# Shaping a minibinder's interface with a CYTH domain

The target was a CYTH domain-containing protein from Bacillaceae.

Target sequence: MSQEIEIEFKNLLTKDEYAQLLQYFNVSANDFIEQTNDYFETKQFDLKTNHAALRIRQKEDNYQLTLKEPNPDGAGLLETHCTLTDHEADQWKQGHIIPKPNIDTRLKHLGIASHQLTYGGALMTKRVEMAYHDTIIVLDKSQYNGNEDYELELEARDETYGQRIFTKLLDDFAIPKRKTPNKIERFYQSM

Starting minibinder: RSDFDPYTLKIYRIEKDGKLYTVYVKITEGEEKVLLWIIDPNGKMKRFRILRSEVLKTVEREI

Predicted structure:
């Protein structure tokens, strides 16, 4: 079983803001990692109702199933991870949901049976991650359902410190704070 | 006090020969490779995407 706490801040970017940040961080073509996110939901959107998200993320030949939900004990997101084989990931995408014990336990706490899950589709991301003042910043270019967007994320170990660094970064680049639904929400809203 | 750290981002300060290095590690359970950043005393950063088993060896080599 693998559970982790993620403290992150998000802001959508214009294409020009994305380009400015790439230049500022001296990002080269070789710094990017491509990843595919395959999203799952119930027909009733029970995960969204619980402020949760479920995905299989592929990087190269590694497949990781992740359930994100609000951290019941404070700031950040509770992430529950399970590694899948190629076969298991394929079965999930075909609608044959192979229950994984740690994920299934969390889903049941949300009132969701694994067999209620259906495959919603893919979101492709070109991502770069950089160390920045005791945080990690992330620049994403995502493509889904014929759309393209750009996103700045900041991951921190402390919410107050992370918020301060994030606010300063946005201010330094004159980037307005924008309401930023998570990637799975943007994916489904665009369908 | 526990050595258990539930956060995905891990940051270490390492002093060697009076010089301070900062090491960032991003580990996701179940992934073979991790992201590693080593920042030398002058602020110069080196980035690695390596096996978990190679992290200590890499840090020892680079500092």
């Amino acid at each position: 079983m693998s559970q982790e706490i993620e403290i992150e801040f998000k802001n959508l970017l214009t294409k020009d803001e994305y380009a400015q940040l790439l230049q500022y961080f001296n990002v080269s073509a070789n710094d990017f990692i491509e990843q595919t996110n395959d999203y799952f939901e119930t027909k009733q959107f029970d995960l969204k109702t619980n402020h949760a998200a479920l995905r299989i993320r592929q990087k190269e030949d590694n497949y990781q199933l992740t359930l994100k939900e609000p951290n019941p004990d404070g700031a950040g997101l509770l992430e529950t991870h399970c590694t899948l084989t190629d076969h298991e990931a394929d079965q999930w995408k075909q609608g044959h949901i192979i229950p994984k014990p740690n994920i299934d336990t969390r889903l049941k706490h949300l009132g969701i049976a694994s067999h209620q899950l259906t495959y919603g589709g893919a979101l492709m991301t070109k991502r770069v991650e950089m160390a920045y003042h005791d945080t990690i910043i992330v620049l994403d270019k995502s493509q889904y359902n014929g759309n393209e967007d750009y996103e700045l994320e900041l991951e921190a170990r402390d919410e107050t410190y992370g918020q301060r660094i994030f606010t300063k970064l946005l201010d330094d680049f004159a980037i307005p704070k924008r309401k930023t639904p998570n990637k799975i929400e943007r994916f489904y809203q665009s369908m | 006090r526990s050595d258990f750290d539930p956060y995905t981002l891990k940051i270490y300060r390492i002093e060697k020969d009076g010089k301070l290095y900062t090491v960032y590690v991003k580990i996701t359970e179940g992934e073979e490779k991790v992201l590693l950043w080593i920042i030398d005393p002058n602020g110069k950063m080196k980035r690695f995407r390596i096996l978990r088993s190679e992290v200590l060896k890499t840090v020892e080599r680079e500092i």

All structures and changes in binding described here were computed, and none was measured.

## The binder's N-terminus and first strand

The first design changed binder arginine 1, which had no steady target contact, to methionine. Predicted binding was about the same, so the starting sequence remained the incumbent, the best so far and the basis for the next design. Met1 found no lasting partner either.

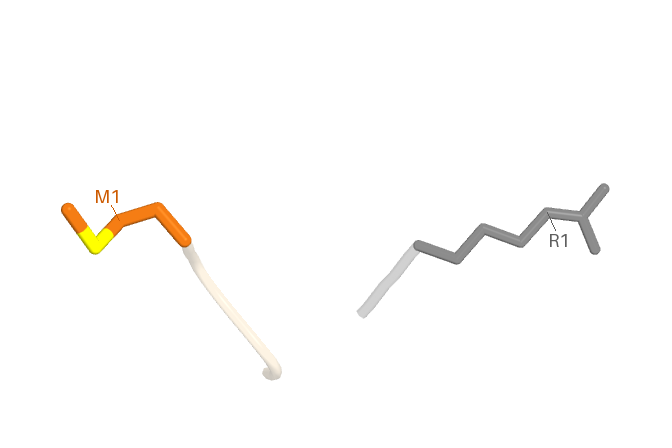
Arginine 1 to methionine, with the old side chain gray and the new orange; target residues, blue in close-ups, are too distant to appear. These views use one predicted model apiece and draw its polar contacts as dashes; the description keeps to bonds found in a majority of the models.

Isoleucine 11, resting against target Asp134 and Arg157, was shortened to valine. The result was a large predicted loss. The binder could not be placed reliably, which suggests that even one carbon mattered to the fit here.

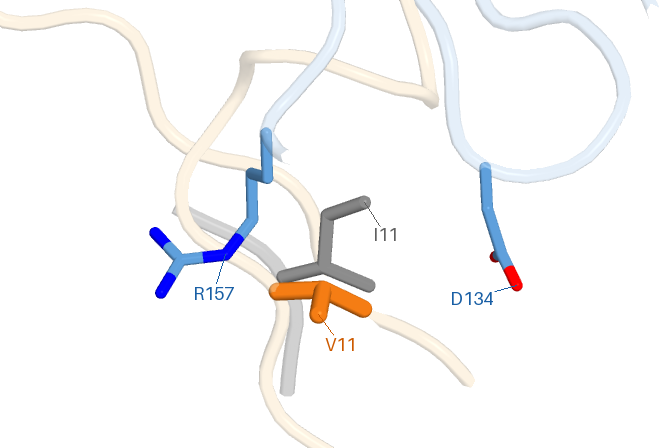
Isoleucine 11 to valine, overlaid on the earlier pose beside target Asp134 and Arg157.

Next came aspartate 5 to glutamate with leucine 9 to aspartate. Asp5 had formed a salt bridge with target Arg157, while Leu9 lay against target Thr135, Ile136 and Arg157. Predicted binding was far weaker, with no dependable placement. Burying a charge in place of leucine was a plausible cause, though neither substitution was tested alone.

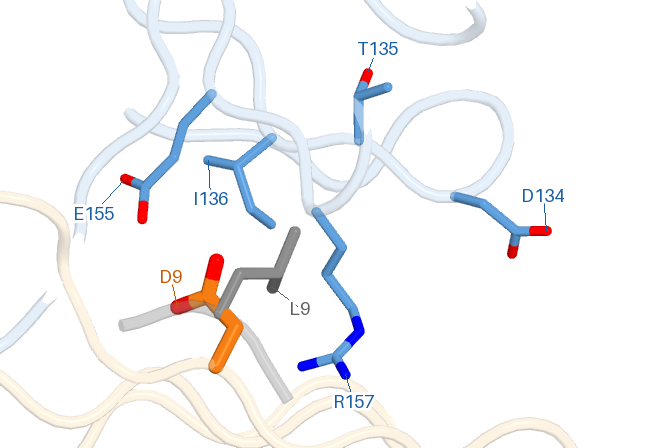
Leucine 9 to aspartate, overlaid on the earlier pose near target Thr135, Ile136 and Arg157.

Aspartate 5 to arginine altered the same salt bridge, alongside tyrosine 7 to phenylalanine, where the ring had touched target Ile5 and Ile7. The predicted effect was neutral. In a different pose, Arg5 grazed target Gln64 and Phe7 met target Ile136 and Glu155, perhaps offsetting the lost contacts.

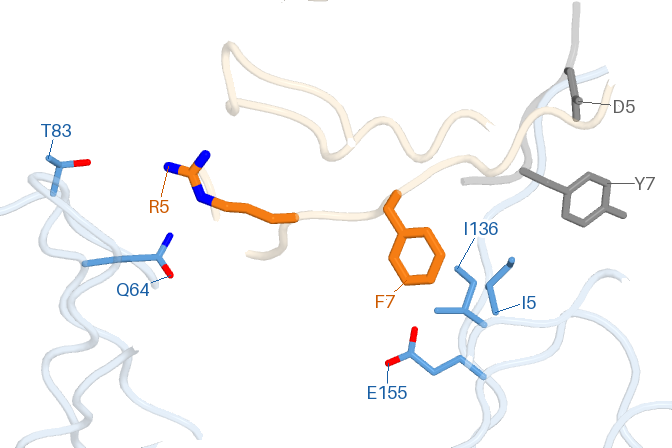
Aspartate 5 to arginine and tyrosine 7 to phenylalanine, with target Ile5, Gln64, Ile136 and Glu155.

Threonine 8, which touched target Glu4 and hydrogen-bonded to target Ile5 and Glu155, was changed to asparagine. Predicted binding held level. Asn8 only brushed Glu155, so threonine's contacts appeared dispensable.

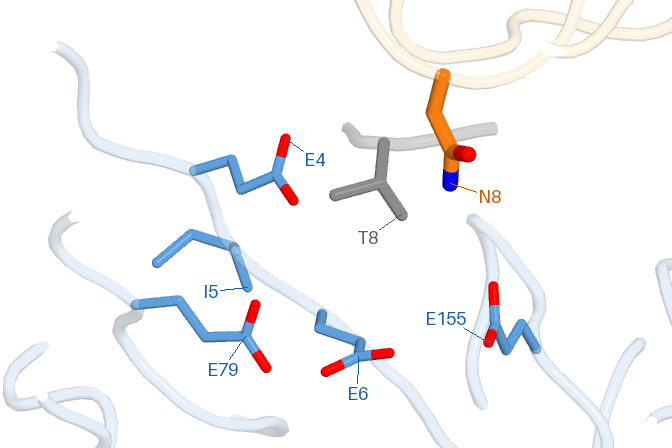
Threonine 8 to asparagine, with target Glu4, Ile5 and Glu155.

## Across the binder's sheet

On the third strand, tryptophan 37 to isoleucine replaced a ring lying across target Glu129, Ala131 and Ile136. This brought a large predicted gain and became the incumbent. Ile37 settled against target Met130 and Ala131. Binder Leu9 gained contact with target Ala156, and binder Ile39 with Ala131, while binder Lys33 replaced Arg49 in a salt bridge to target Glu60. A smaller, branched side chain, well suited to strands, probably let the surfaces fit more closely.

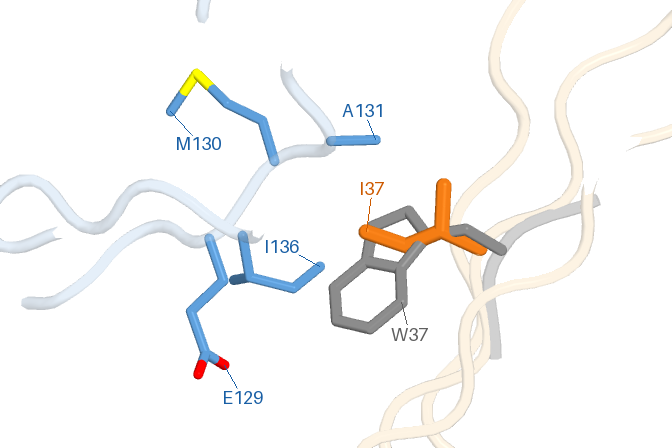
Tryptophan 37 to isoleucine, with target Glu129, Met130, Ala131 and Ile136.

Tyrosine 24 to phenylalanine was paired with methionine 45 to glutamine. Tyr24 had covered target Ala131, Asp134 and Ile136 and hydrogen-bonded to the Asp134 backbone; Met45 had touched target Met130 and Ala131. The predicted effect was negative. Gln45 bonded to the Ala131 backbone, while Phe24 kept the ring contacts but lacked the hydroxyl's bond, a possible source of the loss.

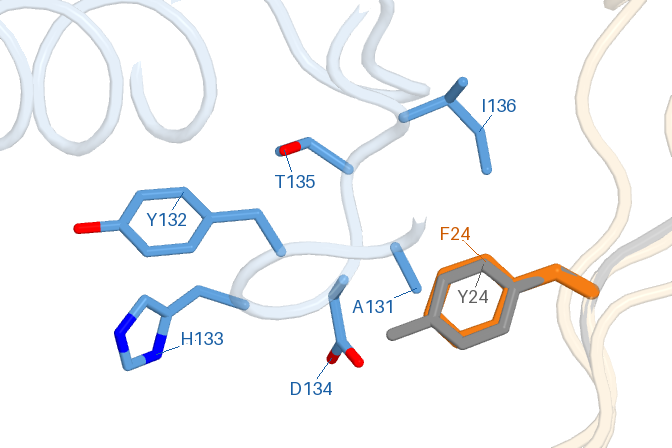
Tyrosine 24 to phenylalanine, with target Ala131, Asp134 and Ile136.

Another design combined isoleucine 11 to arginine, beside target Asp134 and Arg157, with isoleucine 27 to histidine, where contact with target Glu4 had been marginal. It was expected to be a far weaker binder, and its placement was uncertain. Arg11 may have crowded and repelled Arg157, consistent with a snug site, although His27 could have contributed.

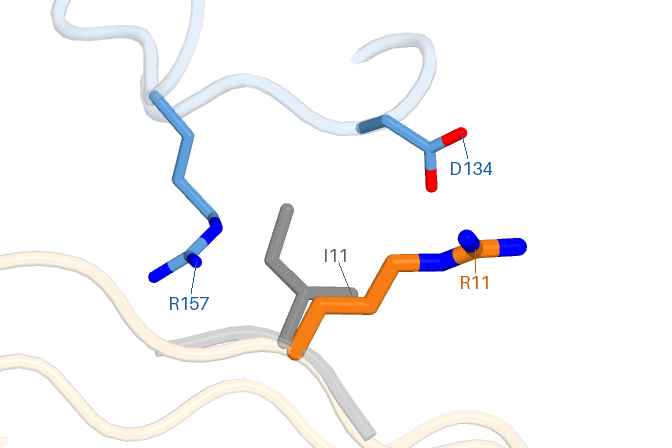
Isoleucine 11 to arginine, with target Asp134 and Arg157.

In a connecting loop, glutamate 29 to asparagine accompanied glutamate 31 to lysine. Glu29 had touched target Ser2 and bonded through its backbone to target Glu4 and Gln64; Glu31 had paired with target Lys59. A predicted loss followed. Asn29 now lay against Lys59 and Lys31 against Ser2, and binder Thr28 left target His81. Losing the salt bridge may have been part of the cost.

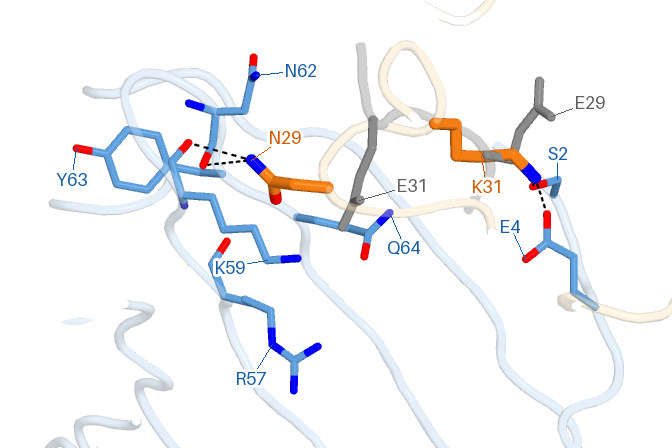
Glutamate 29 to asparagine and glutamate 31 to lysine, with target Ser2, Glu4, Lys59 and Gln64.

Tyrosine 24 to lysine, at the target's Ala131, Asp134 and Ile136 patch, came with arginine 49 to aspartate. Arg49 had rested on target Ile33, near target Lys59. Predicted binding was much weaker, and no convincing complex emerged. Removing the aromatic ring was a likely factor, inseparable here from the charge reversal.

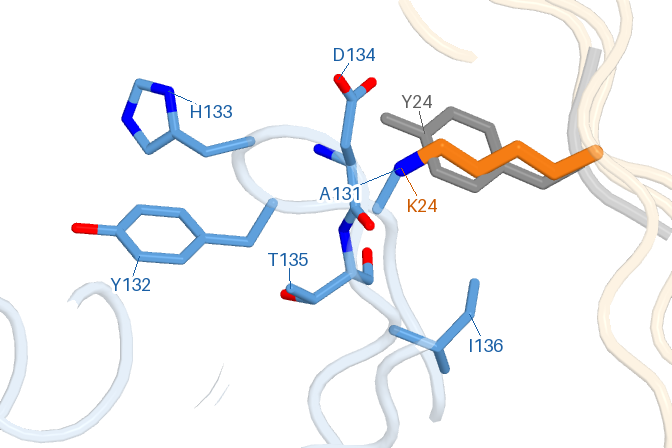
Tyrosine 24 to lysine, overlaid on the earlier pose near target Ala131, Asp134 and Ile136.

Methionine 45 to glutamine was then tried alone, at its contact with target Met130 and Ala131. The predicted effect was positive, and the substitution was carried forward. Gln45 still touched Ala131 and added a hydrogen bond to its backbone, a plausible benefit of the amide. The pose also shifted: binder Ser2 and Asp3 bonded to target Lys68 and Arg57 respectively, while binder Asp5 and Pro6 left their earlier partners. This result implicated Phe24 in the earlier pair's loss.

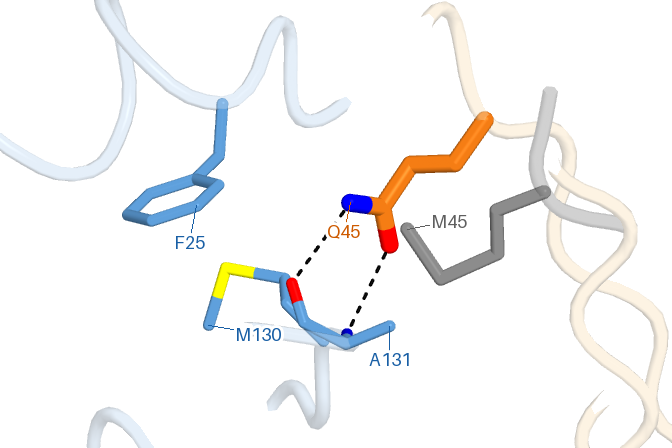
Methionine 45 to glutamine, with target Phe25, Met130 and Ala131.

## The binder's N-terminal loop and sheet contacts

Arginine 1 to methionine returned, together with phenylalanine 4 to asparagine. In the incumbent, the Arg1 backbone bonded to target Lys10, and Phe4 lay among target Glu8, Val138, Glu153 and Glu155. Predicted binding was stronger, and both substitutions were kept. Met1 nestled against target Ala52, Lys68 and Leu77, its backbone bonding to target Asn182. Asn4 hydrogen-bonded to Glu8, Glu153 and, through its backbone, Lys68. An amide probably suited this acidic patch better than a nonpolar ring, but the credit could not be divided.

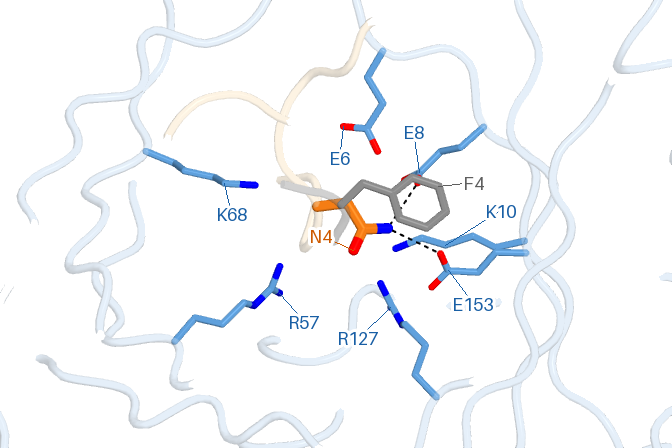
Phenylalanine 4 to asparagine, with target Glu8, Lys68 and Glu153.

Tyrosine 7, now touching target Glu6 and Glu155 and bonding to the target backbone at Ile7 and Ala156, was changed to isoleucine. There was no clear predicted gain or loss. The new side chain kept only the Glu155 contact, suggesting that those bonds added little overall.

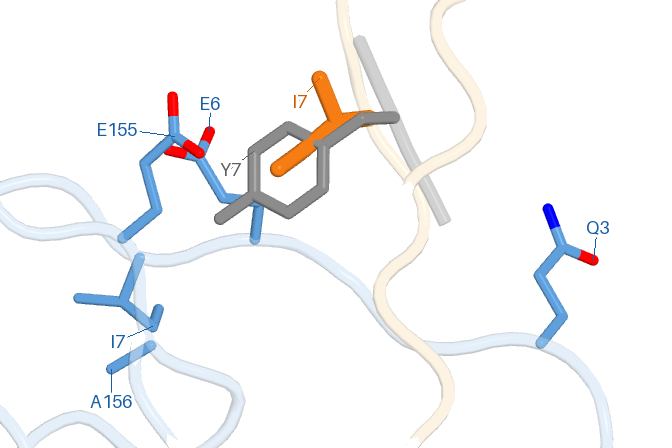
Tyrosine 7 to isoleucine, with target Glu6, Ile7, Glu155 and Ala156.

Methionine 1 to asparagine, beside target Ala52, Lys68 and Leu77, was joined by arginine 49 to phenylalanine. Arg49 had touched target Ile33 and paired with target Glu129. Predicted binding hardly moved. Asn1 retained just the backbone bond to target Asn182, while Phe49 leaned on target Ile33 and Lys59. Either both positions were tolerant or their effects cancelled.

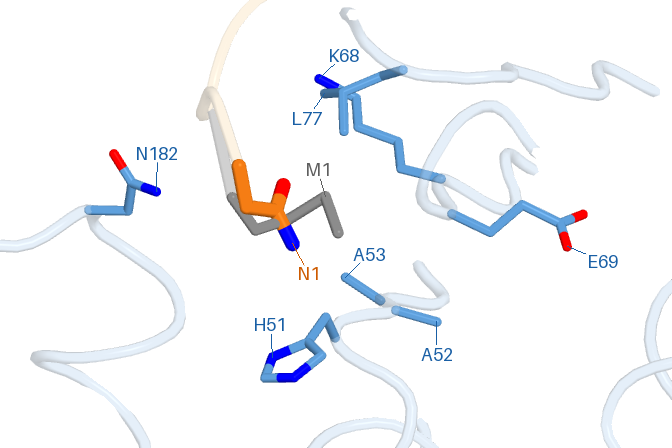
Methionine 1 to asparagine, with target Ala52, Lys68, Leu77 and Asn182.

Proline 6, which sat against target Glu79, was changed to alanine. The design was expected to bind about as well as the incumbent. Ala6 touched target Glu4 and made a backbone bond to Glu79, possibly balancing contacts lost by binder Asp3 and Asp5.

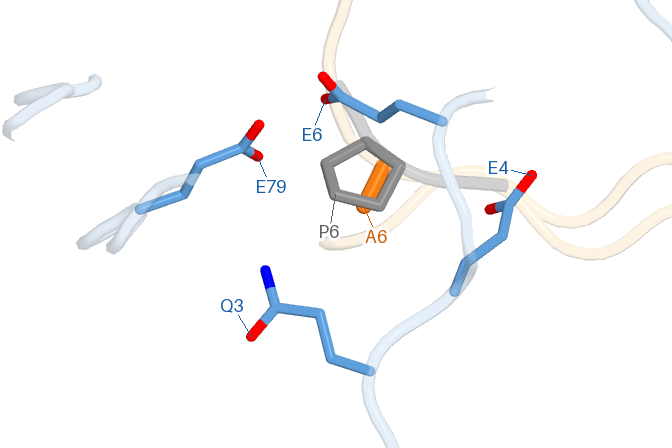
Proline 6 to alanine, with target Glu4 and Glu79.

Serine 2 to alanine removed a hydroxyl that had bonded to target Glu6 and Glu8. The predicted effect was negligible. Ala2 kept the backbone bond to target Lys68; the hydroxyl's bonds may have been worth little more than bonds to water.

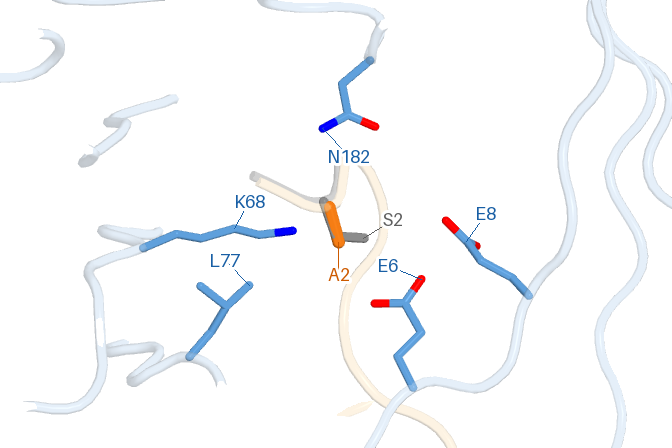
Serine 2 to alanine, with target Glu6, Glu8 and Lys68.

Methionine 1 to histidine and serine 2 to glutamate together altered the packing around target Leu77 and the bonds to target Glu6 and Glu8. Predicted binding was again similar. His1 met Glu8, Glu2 reached target Asn182 and Ile184, and both backbones bonded to target Lys68, suggesting an adaptable terminus.

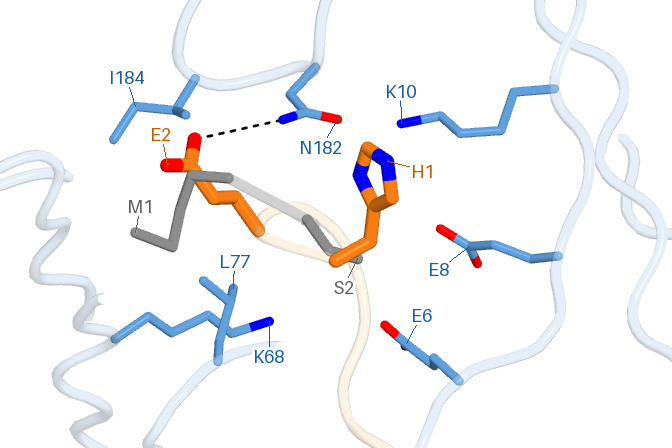
Methionine 1 to histidine and serine 2 to glutamate, with target Glu8, Lys68, Asn182 and Ile184.

Tyrosine 24 to glutamate was combined with arginine 49 to histidine. Tyr24 had still covered target Ala131, Asp134 and Ile136, and Arg49 had engaged target Ile33 and Glu129. The predicted loss was large, and the binder's position was unresolved. Replacing the ring with a negative charge beside Asp134 was a likely cause, though His49 could not be excluded.

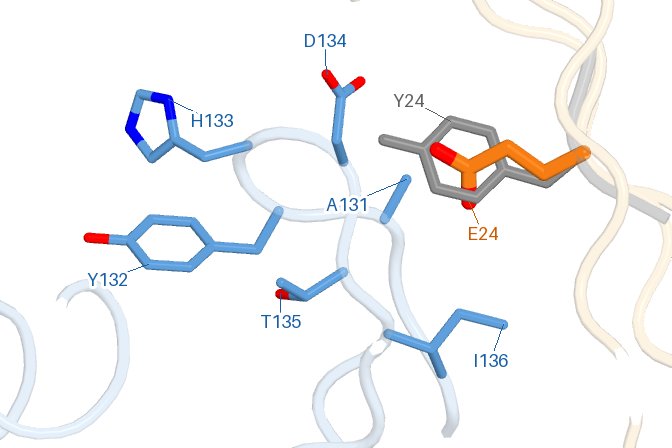
Tyrosine 24 to glutamate, overlaid on the earlier pose near target Ala131, Asp134 and Ile136.

## The whole interface

The best design carried arginine 1 to methionine, phenylalanine 4 to asparagine, tryptophan 37 to isoleucine and methionine 45 to glutamine. Its interface was confidently modelled, and it was expected to be a far stronger binder than the start.

Final sequence: MSDNDPYTLKIYRIEKDGKLYTVYVKITEGEEKVLLIIIDPNGKQKRFRILRSEVLKTVEREI

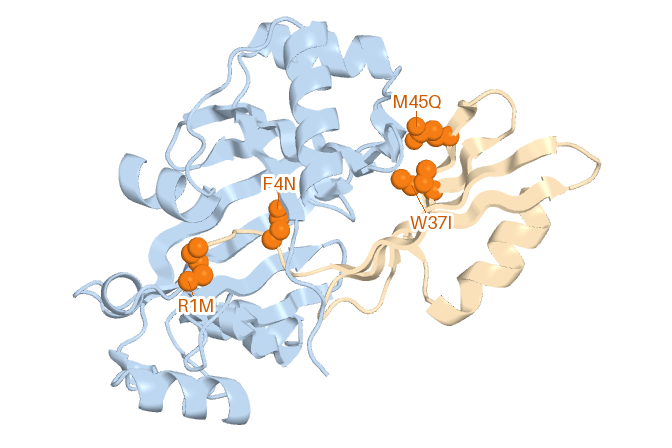
The final complex, with the target pale blue, the binder pale orange and the substituted side chains as orange spheres.

The predictions favored a binder sheet fitted closely to target residues 129 to 136 and Arg157. On the binder, that meant nonpolar Leu9 and Ile11, compact Ile37, an amide at 45 to reach the target backbone, and apparently both ring and hydroxyl at Tyr24. Binder Met1 and Asn4 were favored as a pair, with the amide facing target glutamates, as was retaining binder Glu29 and Glu31 near target Lys59. Binder positions 1, 2 and 5 to 8 tolerated some variation. The predictions argued against tryptophan at 37 and valine at 11 and, less certainly because those substitutions came in pairs, against charges at 9, 11 or 24.